Fitting an antibody to an iron-only hydrogenase system regulator

The surface this antibody covers is a helical patch where tyrosines and an isoleucine lie among polar and charged side chains. It belongs to an iron-only hydrogenase system regulator from Eubacteriales, and the sequence shown may be just one domain of that protein. Every structure and every effect on binding here is a computer prediction rather than a measurement.

Target: MENRMAILGIFIHDIEQSEQVNALLHTYGQYIIGRLGIPHRDREVSVICVVLDAPNDIISALAGKLGRLPGVQAKAQYGK

Starting antibody variable domains: VH: QVQLQESGPGLVKPSETLSLTCTVSGFSSKKYDVHWVRQAPGKGLEWLGVIANDGDTHYNTPFTSRLTISVDTSKNQFSLKLSSVTAADTAVYYCARGGLSYPDHWGQGTLVTVSS VL: EIVLTQSPDFQSVTPKEKVTITCRASQSVLKELHWYQQKPDQSPKLLIKHVSTLESGIPSRFSGSGSGTDFTLTINSLEAEDAATYYCQQTVTSVQTFGQGTKLEIK

Co-folded model of the target and the binder:
């Protein structure tokens, strides 16, 4: 499997899901090389940006698991 | 109450396309993944693929050229099509709901026999 | 592709004994490892999710442990109804795989 670089954008609209989001990110932590989190109270959303270095199947799986959480959106943007 | 029910023809001729439907109730097809898994008689479970709640599909590597999984959310129906079948495709076919990626509720399965 | 190899393939067991089934992955599956039970002529049933979390309604005699590449399903005091085939499954990648299964029979 070939590793790829990706930016994973995560929007948390339901704050009660933050704990599950963080648990998933912790589980996949060996593939995360950078992370930035920003709460945005004006729109009642928290944004997490994660930089991944992983096989496509791993990136795809993490994005899918996050996107299944109620009130959470996750999308990967591949760099290569 | 979560229910999944597979349906389709029990007999398919070699080289033709196997076509199955999974009708679901008790959950929204827009919120859950649906997996397809098969089991040849006397053999183990073989994961075929999944359609995620956002419509993305992922197929097991040997099936990428022959397998199509789709959904009709207005009918709460999922479909599996497997082209160019051989006797090796004879199996019980299951659909299953995926919670956080793993199947947590399974249909009862439907046997498909590939024979001339 | 991640291959899951279970041991043993088959075991004949006596009620009330402790039974251990192993699942070894060809590469790390993190904590994304799940266990299923399939009784004869039935659909598979989820037993344990994420290595060690019992699914609702599953008896406490079932437990799971392990990490990374080596995982264990334990039945602490076997009951006759536990005669079944057991499968592990990984979901760390978008393409998922099952182990080949372990069949338990009652002596």
């Amino acid at each position: 499997m070939e590793n790829r670089m990706a930016i994973l954008g995560i929007f948390i609209h339901d704050i009660e899901q933050s704990e599950q989001v963080n648990a998933l990110l912790h589980t996949y932590g060996q593939y995360i090389i950078g992370r930035l989190g920003i709460p945005h109270r004006d729109r009642e959303v928290s944004v997490i940006c994660v930089v991944l270095d992983a096989p496509n199947d791993i990136i795809s799986a993490l994005a899918g698991k996050l996107g299944r959480l109620p009130g959470v959106q996750a999308k990967a943007q591949y760099g290569k | 109450q979560v229910q999944l029910q597979e349906s389709g023809p029990g007999l398919v001729k070699p080289s033709e396309t196997l076509s199955l439907t999974c009708t679901v109730s008790g959950f929204s097809s827009k919120k859950y993944d649906v997996h397809w898994v098969r089991q040849a008689p006397g053999k183990g479970l073989e994961w075929l693929g999944v359609i995620a709640n956002d419509g993305d599909t992922h197929y097991n590597t040997p099936f990428t050229s022959r397998l199509t999984i789709s959904v009709d959310t207005s009918k709460n129906q999922f479909s599996l099509k497997l082209s160019s079948v051989t006797a090796a495709d004879t199996a019980v076919y299951y659909c299953a709901r995926g919670g956080l990626s793993y199947p947590d509720h399974w249909g009862q399965g439907t046997l498909v026999t590939v024979s001339s | 592709e991640i291959v899951l190899t279970q041991s043993p393939d088959f075991q004949s067991v006596t009620p009330k004994e402790k039974v251990t089934i192993t699942c070894r992955a060809s590469q790390s599956v993190l904590k994304e490892l799940h266990w299923y039970q399939q009784k004869p002529d039935q659909s598979p049933k989820l037993l344990i999710k994420h290595v060690s979390t019992l699914e609702s309604g599953i008896p406490s005699r079932f437990s799971g442990s392990g990490s990374g590449t080596d995982f264990t399903l334990t039945i602490n005091s076997l009951e006759a109804e536990d005669a079944a085939t057991y499968y592990c499954q990984q979901t760390v990648t978008s393409v998922q795989t099952f182990g080949q299964g372990t069949k338990l029979e009652i002596k």

Heavy-chain residues carry the prefix H:, light-chain residues L:, and target residues no prefix. Numbering runs sequentially along each chain. Each mutant is built on the incumbent, the best design so far, and compared with it.

Is L:Val92→Tyr a stronger binder, a weaker binder, or no different? It is predicted to be weaker and is dropped. This valine in the third light-chain loop rests against Tyr28 and Ile58, and its backbone hydrogen-bonds to Tyr28. Tyrosine keeps all that, reaches Tyr31 and hydrogen-bonds to Gln30. However, L:Leu30 loses Tyr28 and L:Thr93 loses Ile58, so the large ring may gain its contacts at its neighbours' expense.

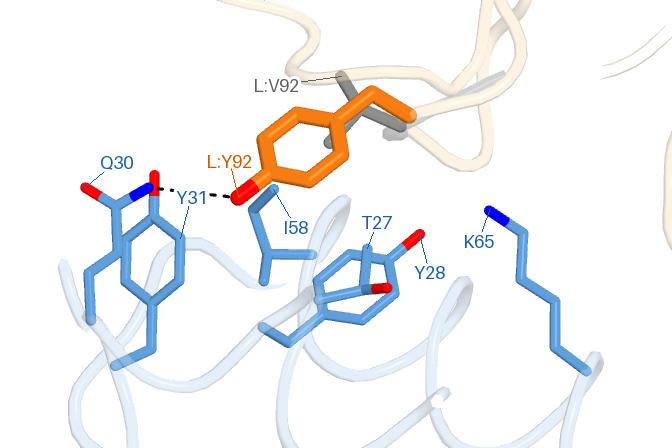
L:Val92→Tyr near Tyr28, Gln30, Tyr31 and Ile58, with the old side chain gray, the new one orange and the target residues blue. Only one of the repeated predictions is pictured each time, with dashes for its possible hydrogen bonds; the text follows the consensus of the predictions, so the two can differ.

Is this binder improved by L:Glu32→Asp? It appears not; predicted binding worsens greatly, and the glutamate stays. From the first light-chain loop it forms a salt bridge with Lys65. Aspartate has the same charge but is one carbon shorter, so it may fail to reach the lysine. The mutant cannot be placed reliably on the target, which leaves that explanation unconfirmed.

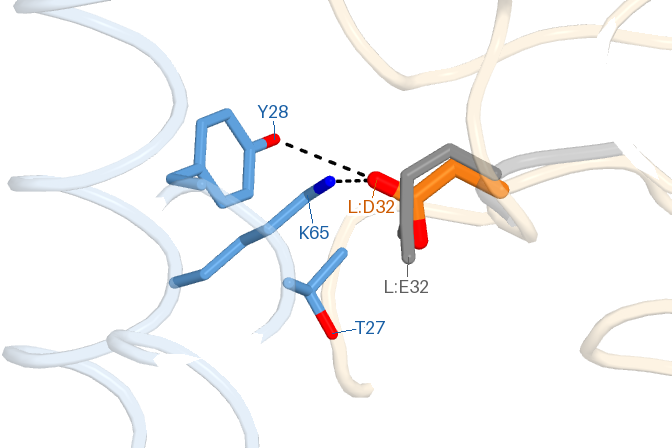
L:Glu32→Asp beside Thr27, Tyr28 and Lys65.

Does H:Gly98→Asp favour binding or disfavour it? Neither, the prediction suggests, so the glycine remains. This position in the third heavy-chain loop only grazes Arg68, with either residue. An acid could pair with arginine, but this one seems too far away to do so.

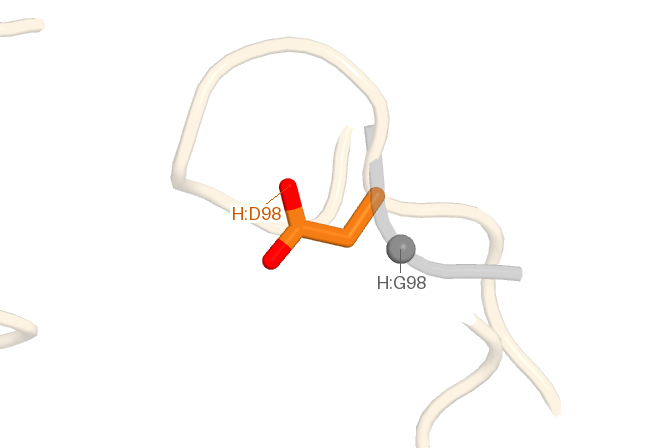
H:Gly98→Asp, with no target residue near enough to be drawn.

Where does L:Ser94→Asp belong: stronger, weaker or unchanged? Its computed binding is stronger, and it becomes the incumbent. The serine, in the third light-chain loop, hydrogen-bonds to Asp57, in part backbone to backbone. Aspartate gives this up and settles against Ala61. Elsewhere H:Ala52 meets Arg68, while H:Ser101 eases off Lys65 and L:Thr93 off Ile58. The gain may come from a small shift in how the antibody sits, though no single contact explains it.

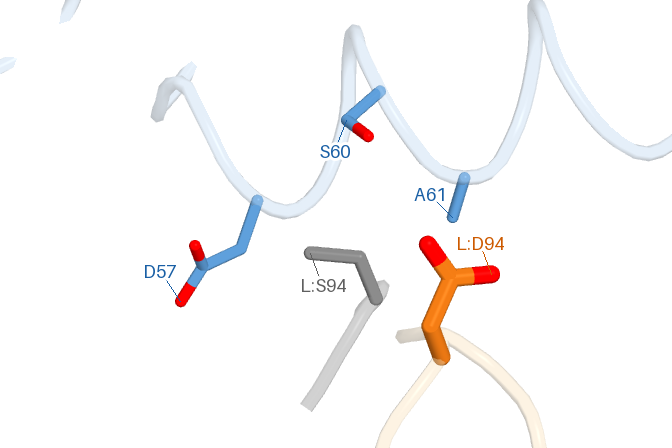
L:Ser94→Asp with Asp57, Ser60 and Ala61.

Does L:Thr93→Tyr improve the binder? Apparently not; modelled binding is far worse, and the mutant is discarded. The threonine, also in the third light-chain loop, lies against Asp57, and tyrosine touches Ile58 as well. The contacts alone do not account for the loss, but the ring may be too bulky for this spot.

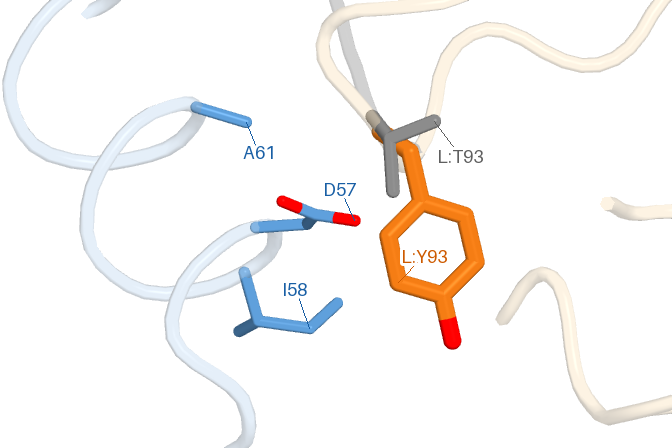
L:Thr93→Tyr next to Asp57, Ile58 and Ala61.

Is binding favoured or disfavoured by L:Glu32→Asn? It is strongly disfavoured in the prediction, so the incumbent stands. Here the glutamate touches Thr27 as well as pairing with Lys65. Asparagine is shorter and uncharged, and no dependable bound arrangement emerges for it. Together with the aspartate result, this suggests that the site needs an acid with glutamate's reach.

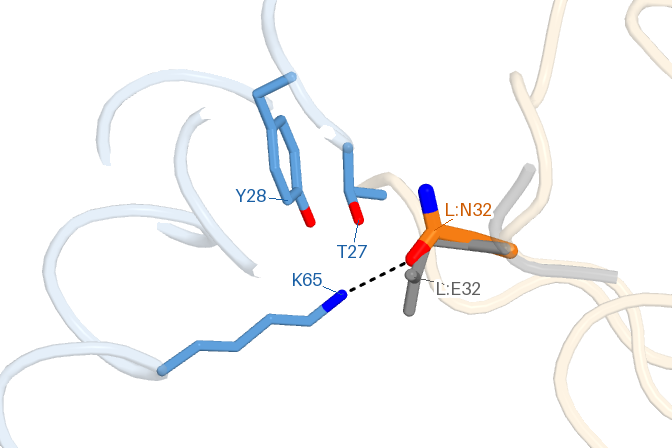
L:Glu32→Asn with Thr27, Tyr28 and Lys65.

Does L:Asp94→Phe give a stronger binder, a weaker one, or much the same? A weaker one is predicted, and aspartate is retained. Where aspartate meets only Ala61, phenylalanine also covers Ser60 and restores backbone hydrogen bonding to Asp57. Other contacts form too, including a hydrogen bond from H:Asn53 to Arg68, but H:Ala52 loses Arg68 and L:Leu30 loses Tyr31. Serine and phenylalanine both bond to Asp57 and both trail aspartate, hinting that this loop arrangement is the less favourable one.

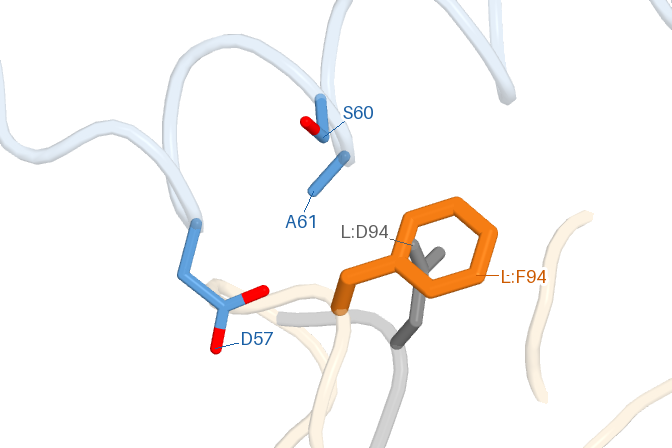
L:Asp94→Phe beside Asp57, Ser60 and Ala61.

Is the binder better with L:Leu30→Val? It appears not; computed binding worsens, and leucine stays. From the first light-chain loop, leucine spreads across Thr27, Tyr28, Gln30 and Tyr31. The shorter valine loses both tyrosines, which probably costs more than is returned by a new backbone hydrogen bond from H:Leu100 to Arg68.

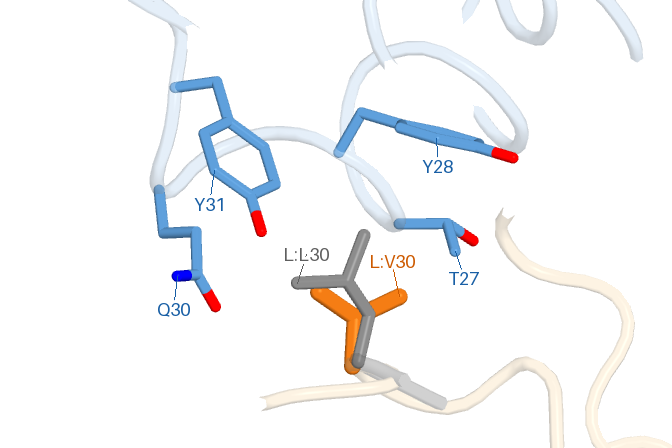
L:Leu30→Val among Thr27, Tyr28, Gln30 and Tyr31.

Does H:Ala52→Tyr work for binding or against it? For it, according to the prediction, and this mutant takes over as incumbent. Both residues contact Arg68 from the second heavy-chain loop, but tyrosine offers a broad aromatic face, a good partner for arginine's flat, positively charged end. That may explain why the design gains even though H:Asp33 loses its salt bridge to the same arginine.

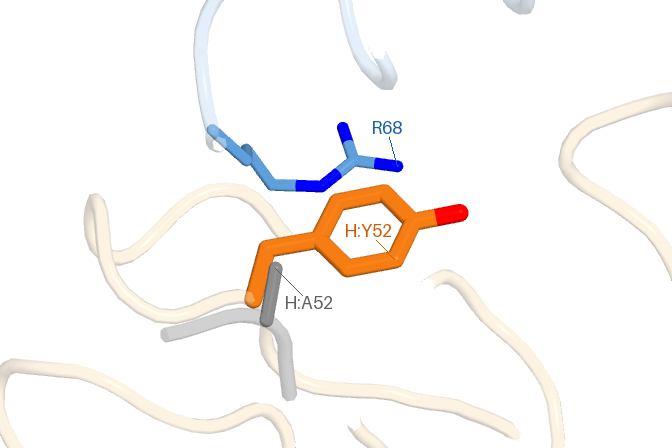
H:Ala52→Tyr next to Arg68.

How does H:Asp54→Asn sort: stronger, weaker or unchanged? Predicted binding is essentially unchanged, and the change is not kept. The aspartate, in the second heavy-chain loop, has no lasting contact with the target, and asparagine merely brushes Arg68. The salt bridge from H:Asp33 to Arg68 returns without evident benefit.

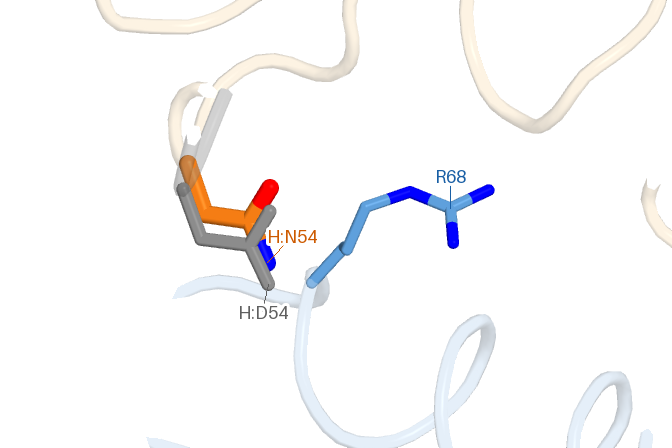
H:Asp54→Asn with Arg68.

Is this binder improved by H:Tyr52→Asp? It appears not; modelled binding falls sharply, so tyrosine remains. Aspartate hardly reaches Arg68, against which the ring lies. H:Asp33 moves into contact and pairs with that arginine, and L:Asp94 hydrogen-bonds to Ser60, but these polar contacts seem a poor substitute for the ring.

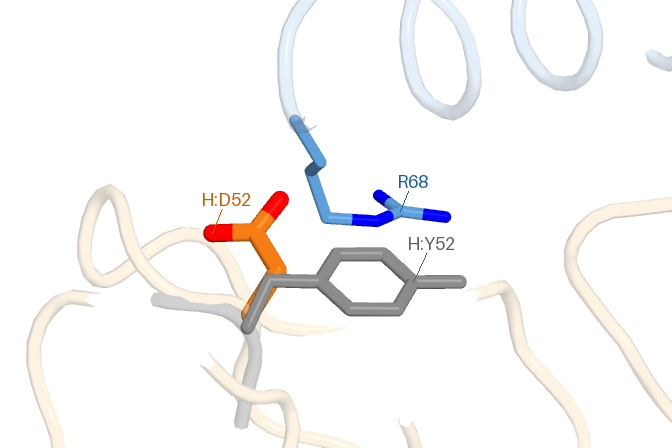
H:Tyr52→Asp beside Arg68.

Does H:Asn53→Gln favour binding or disfavour it? Neither, as computed, and the incumbent keeps its asparagine. This neighbour of H:Tyr52 already leans on Arg68. The longer glutamine does likewise and adds a hydrogen bond to the arginine's backbone, which may only replace one made with water.

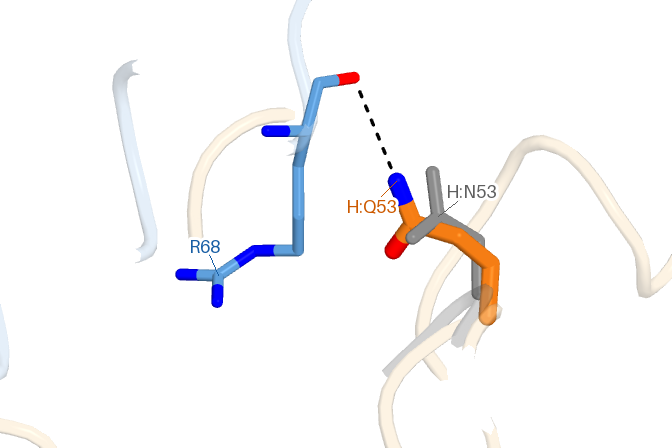
H:Asn53→Gln near Arg68.

Is binding stronger, weaker or the same with H:Asn53→Glu? It is expected to be weaker, and the mutant is set aside. Glutamate touches Arg68 as asparagine does, but forms no salt bridge. Since the similarly sized glutamine is tolerated, the likely problem is an unpaired negative charge in a loop that already holds H:Asp54.

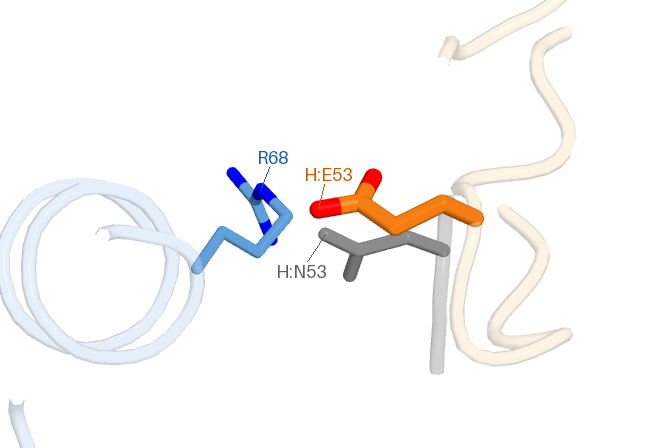
H:Asn53→Glu alongside Arg68.

Does H:Leu100→Thr + L:Thr93→Val improve the binder? The prediction says so, and both changes enter the incumbent. In the third heavy-chain loop, leucine's contact with Leu69 disappears and threonine finds no steady partner. On the light chain, valine keeps Asp57 and adds Ile58, while elsewhere H:Asp54 comes against Arg68. Valine is threonine's size but nonpolar, so it may suit the isoleucine without tyrosine's bulk. Neither change is tested alone, so neither can take the credit.

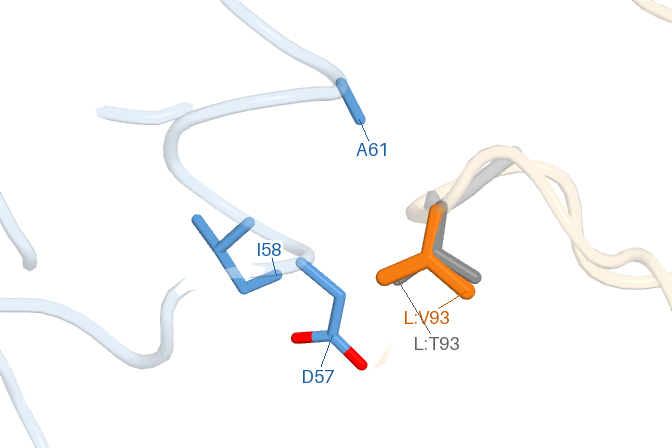
L:Thr93→Val with Asp57, Ile58 and Ala61.

Is binding helped or hindered by H:Ser101→Gly + L:Asp94→Glu? It is predicted to be hindered, and neither change is kept. Glycine removes the serine's faint contact with Lys65 and Arg68 and may loosen the third heavy-chain loop. Glutamate stays on Ala61 and gains a salt bridge to Arg68, but H:Asp54 loses that arginine and L:Val93 loses Ile58. Either change could be responsible.

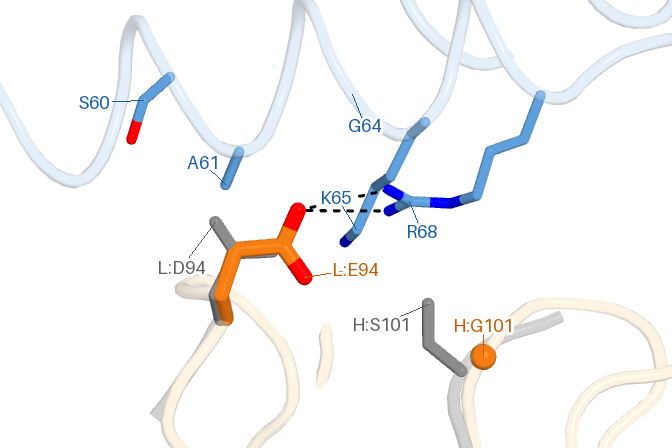
H:Ser101→Gly + L:Asp94→Glu near Ser60, Ala61, Gly64, Lys65 and Arg68.

Which describes H:Tyr52→Asp + L:Ser28→Leu: stronger, weaker or unchanged? Much weaker, as modelled, so the incumbent holds. This time the aspartate contacts Arg68 and forms a salt bridge with it, as does H:Asp33, while H:Asp54 loses touch. In the first light-chain loop, serine only skims Gln30, and leucine skims Gln30 and Tyr31. Given the earlier result for H:Tyr52→Asp alone, loss of the ring is the likelier cause.

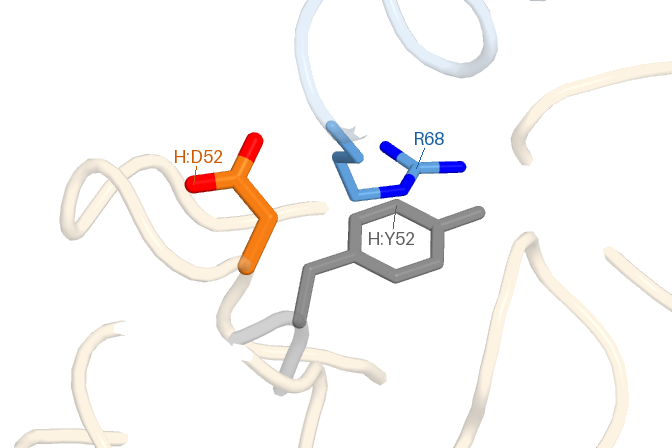
H:Tyr52→Asp in the double mutant, with Arg68.

Is the binder better for H:Tyr52→Leu? It appears not; predicted binding is far poorer, and tyrosine is retained. Leucine still lies against Arg68, the H:Asp33 salt bridge returns and L:Asp94 hydrogen-bonds to Ser60, though H:Asp54 loses the arginine. With alanine, aspartate and leucine all behind tyrosine, neither nonpolar contact nor opposite charge seems to replace its aromatic side chain.

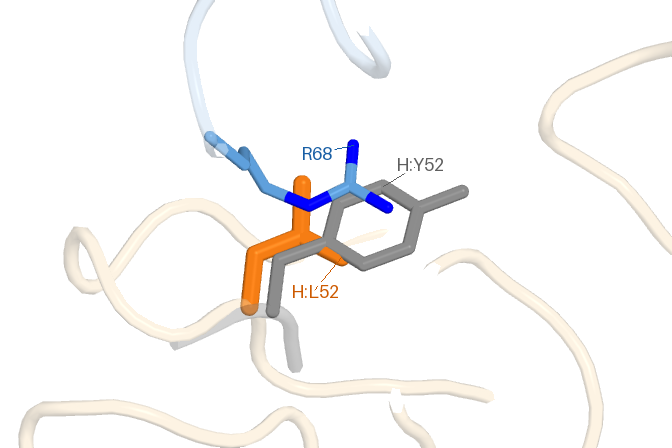
H:Tyr52→Leu next to Arg68.

Does H:Ser101→Gly + L:Asp94→Asn favour binding or disfavour it? It disfavours computed binding and is dropped. Glycine again gives up the light contact with Lys65 and Arg68, while asparagine keeps Ala61 and adds a hydrogen bond to Ser60. Both mutants with this glycine lose ground, but both also replace L:Asp94, so the causes cannot be separated.

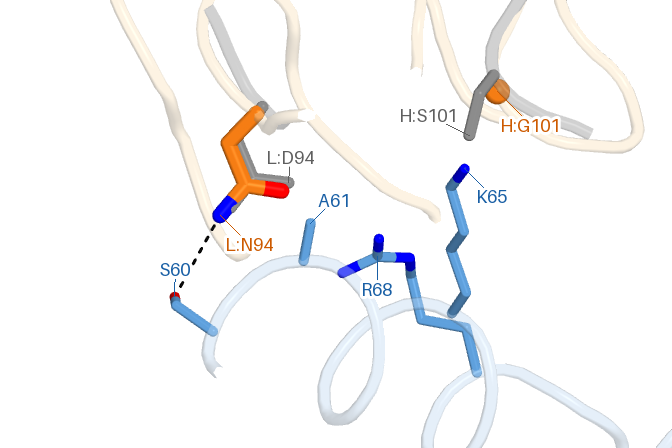
H:Ser101→Gly + L:Asp94→Asn with Ser60, Ala61, Lys65 and Arg68.

The best design overall carries H:Ala52→Tyr + H:Leu100→Thr + L:Thr93→Val + L:Ser94→Asp. It is predicted to bind far better than the starting antibody, and its interface is modelled with confidence.

Final design: VH: QVQLQESGPGLVKPSETLSLTCTVSGFSSKKYDVHWVRQAPGKGLEWLGVIYNDGDTHYNTPFTSRLTISVDTSKNQFSLKLSSVTAADTAVYYCARGGTSYPDHWGQGTLVTVSS VL: EIVLTQSPDFQSVTPKEKVTITCRASQSVLKELHWYQQKPDQSPKLLIKHVSTLESGIPSRFSGSGSGTDFTLTINSLEAEDAATYYCQQTVVDVQTFGQGTKLEIK

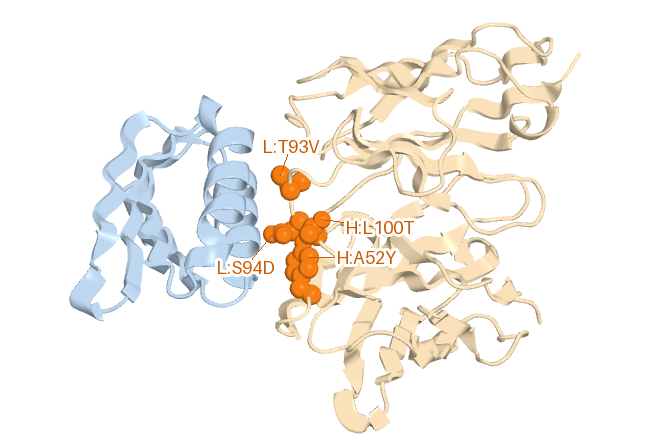
The whole final complex, with the target pale blue, the binder pale orange and the side chains that differ from the start shown as orange spheres.

What, then, does this target want from a binder? On the heavy chain, the predictions favour the aromatic H:Tyr52 against Arg68, with a neutral amide beside it at H:53. On the light chain, they favour the long acid L:Glu32 for Lys65 and a nonpolar side chain with the reach of L:Leu30 for Tyr28 and Tyr31. In the third light-chain loop, the favoured design has compact valines at L:92 and L:93 around Ile58, L:Asp94 against Ala61, and backbone hydrogen bonds from L:Thr91 to Lys65 and from L:Val92 to Tyr28. The support for L:Val93 comes only in combination with H:Thr100.

The predictions argue against large rings at L:92 to L:94, shorter side chains at L:30 or L:32, glutamate at H:53, and giving up the ring at H:52. They also give little reason to chase extra hydrogen bonds or salt bridges to Arg68, which appear repeatedly in mutants whose predicted binding is no better.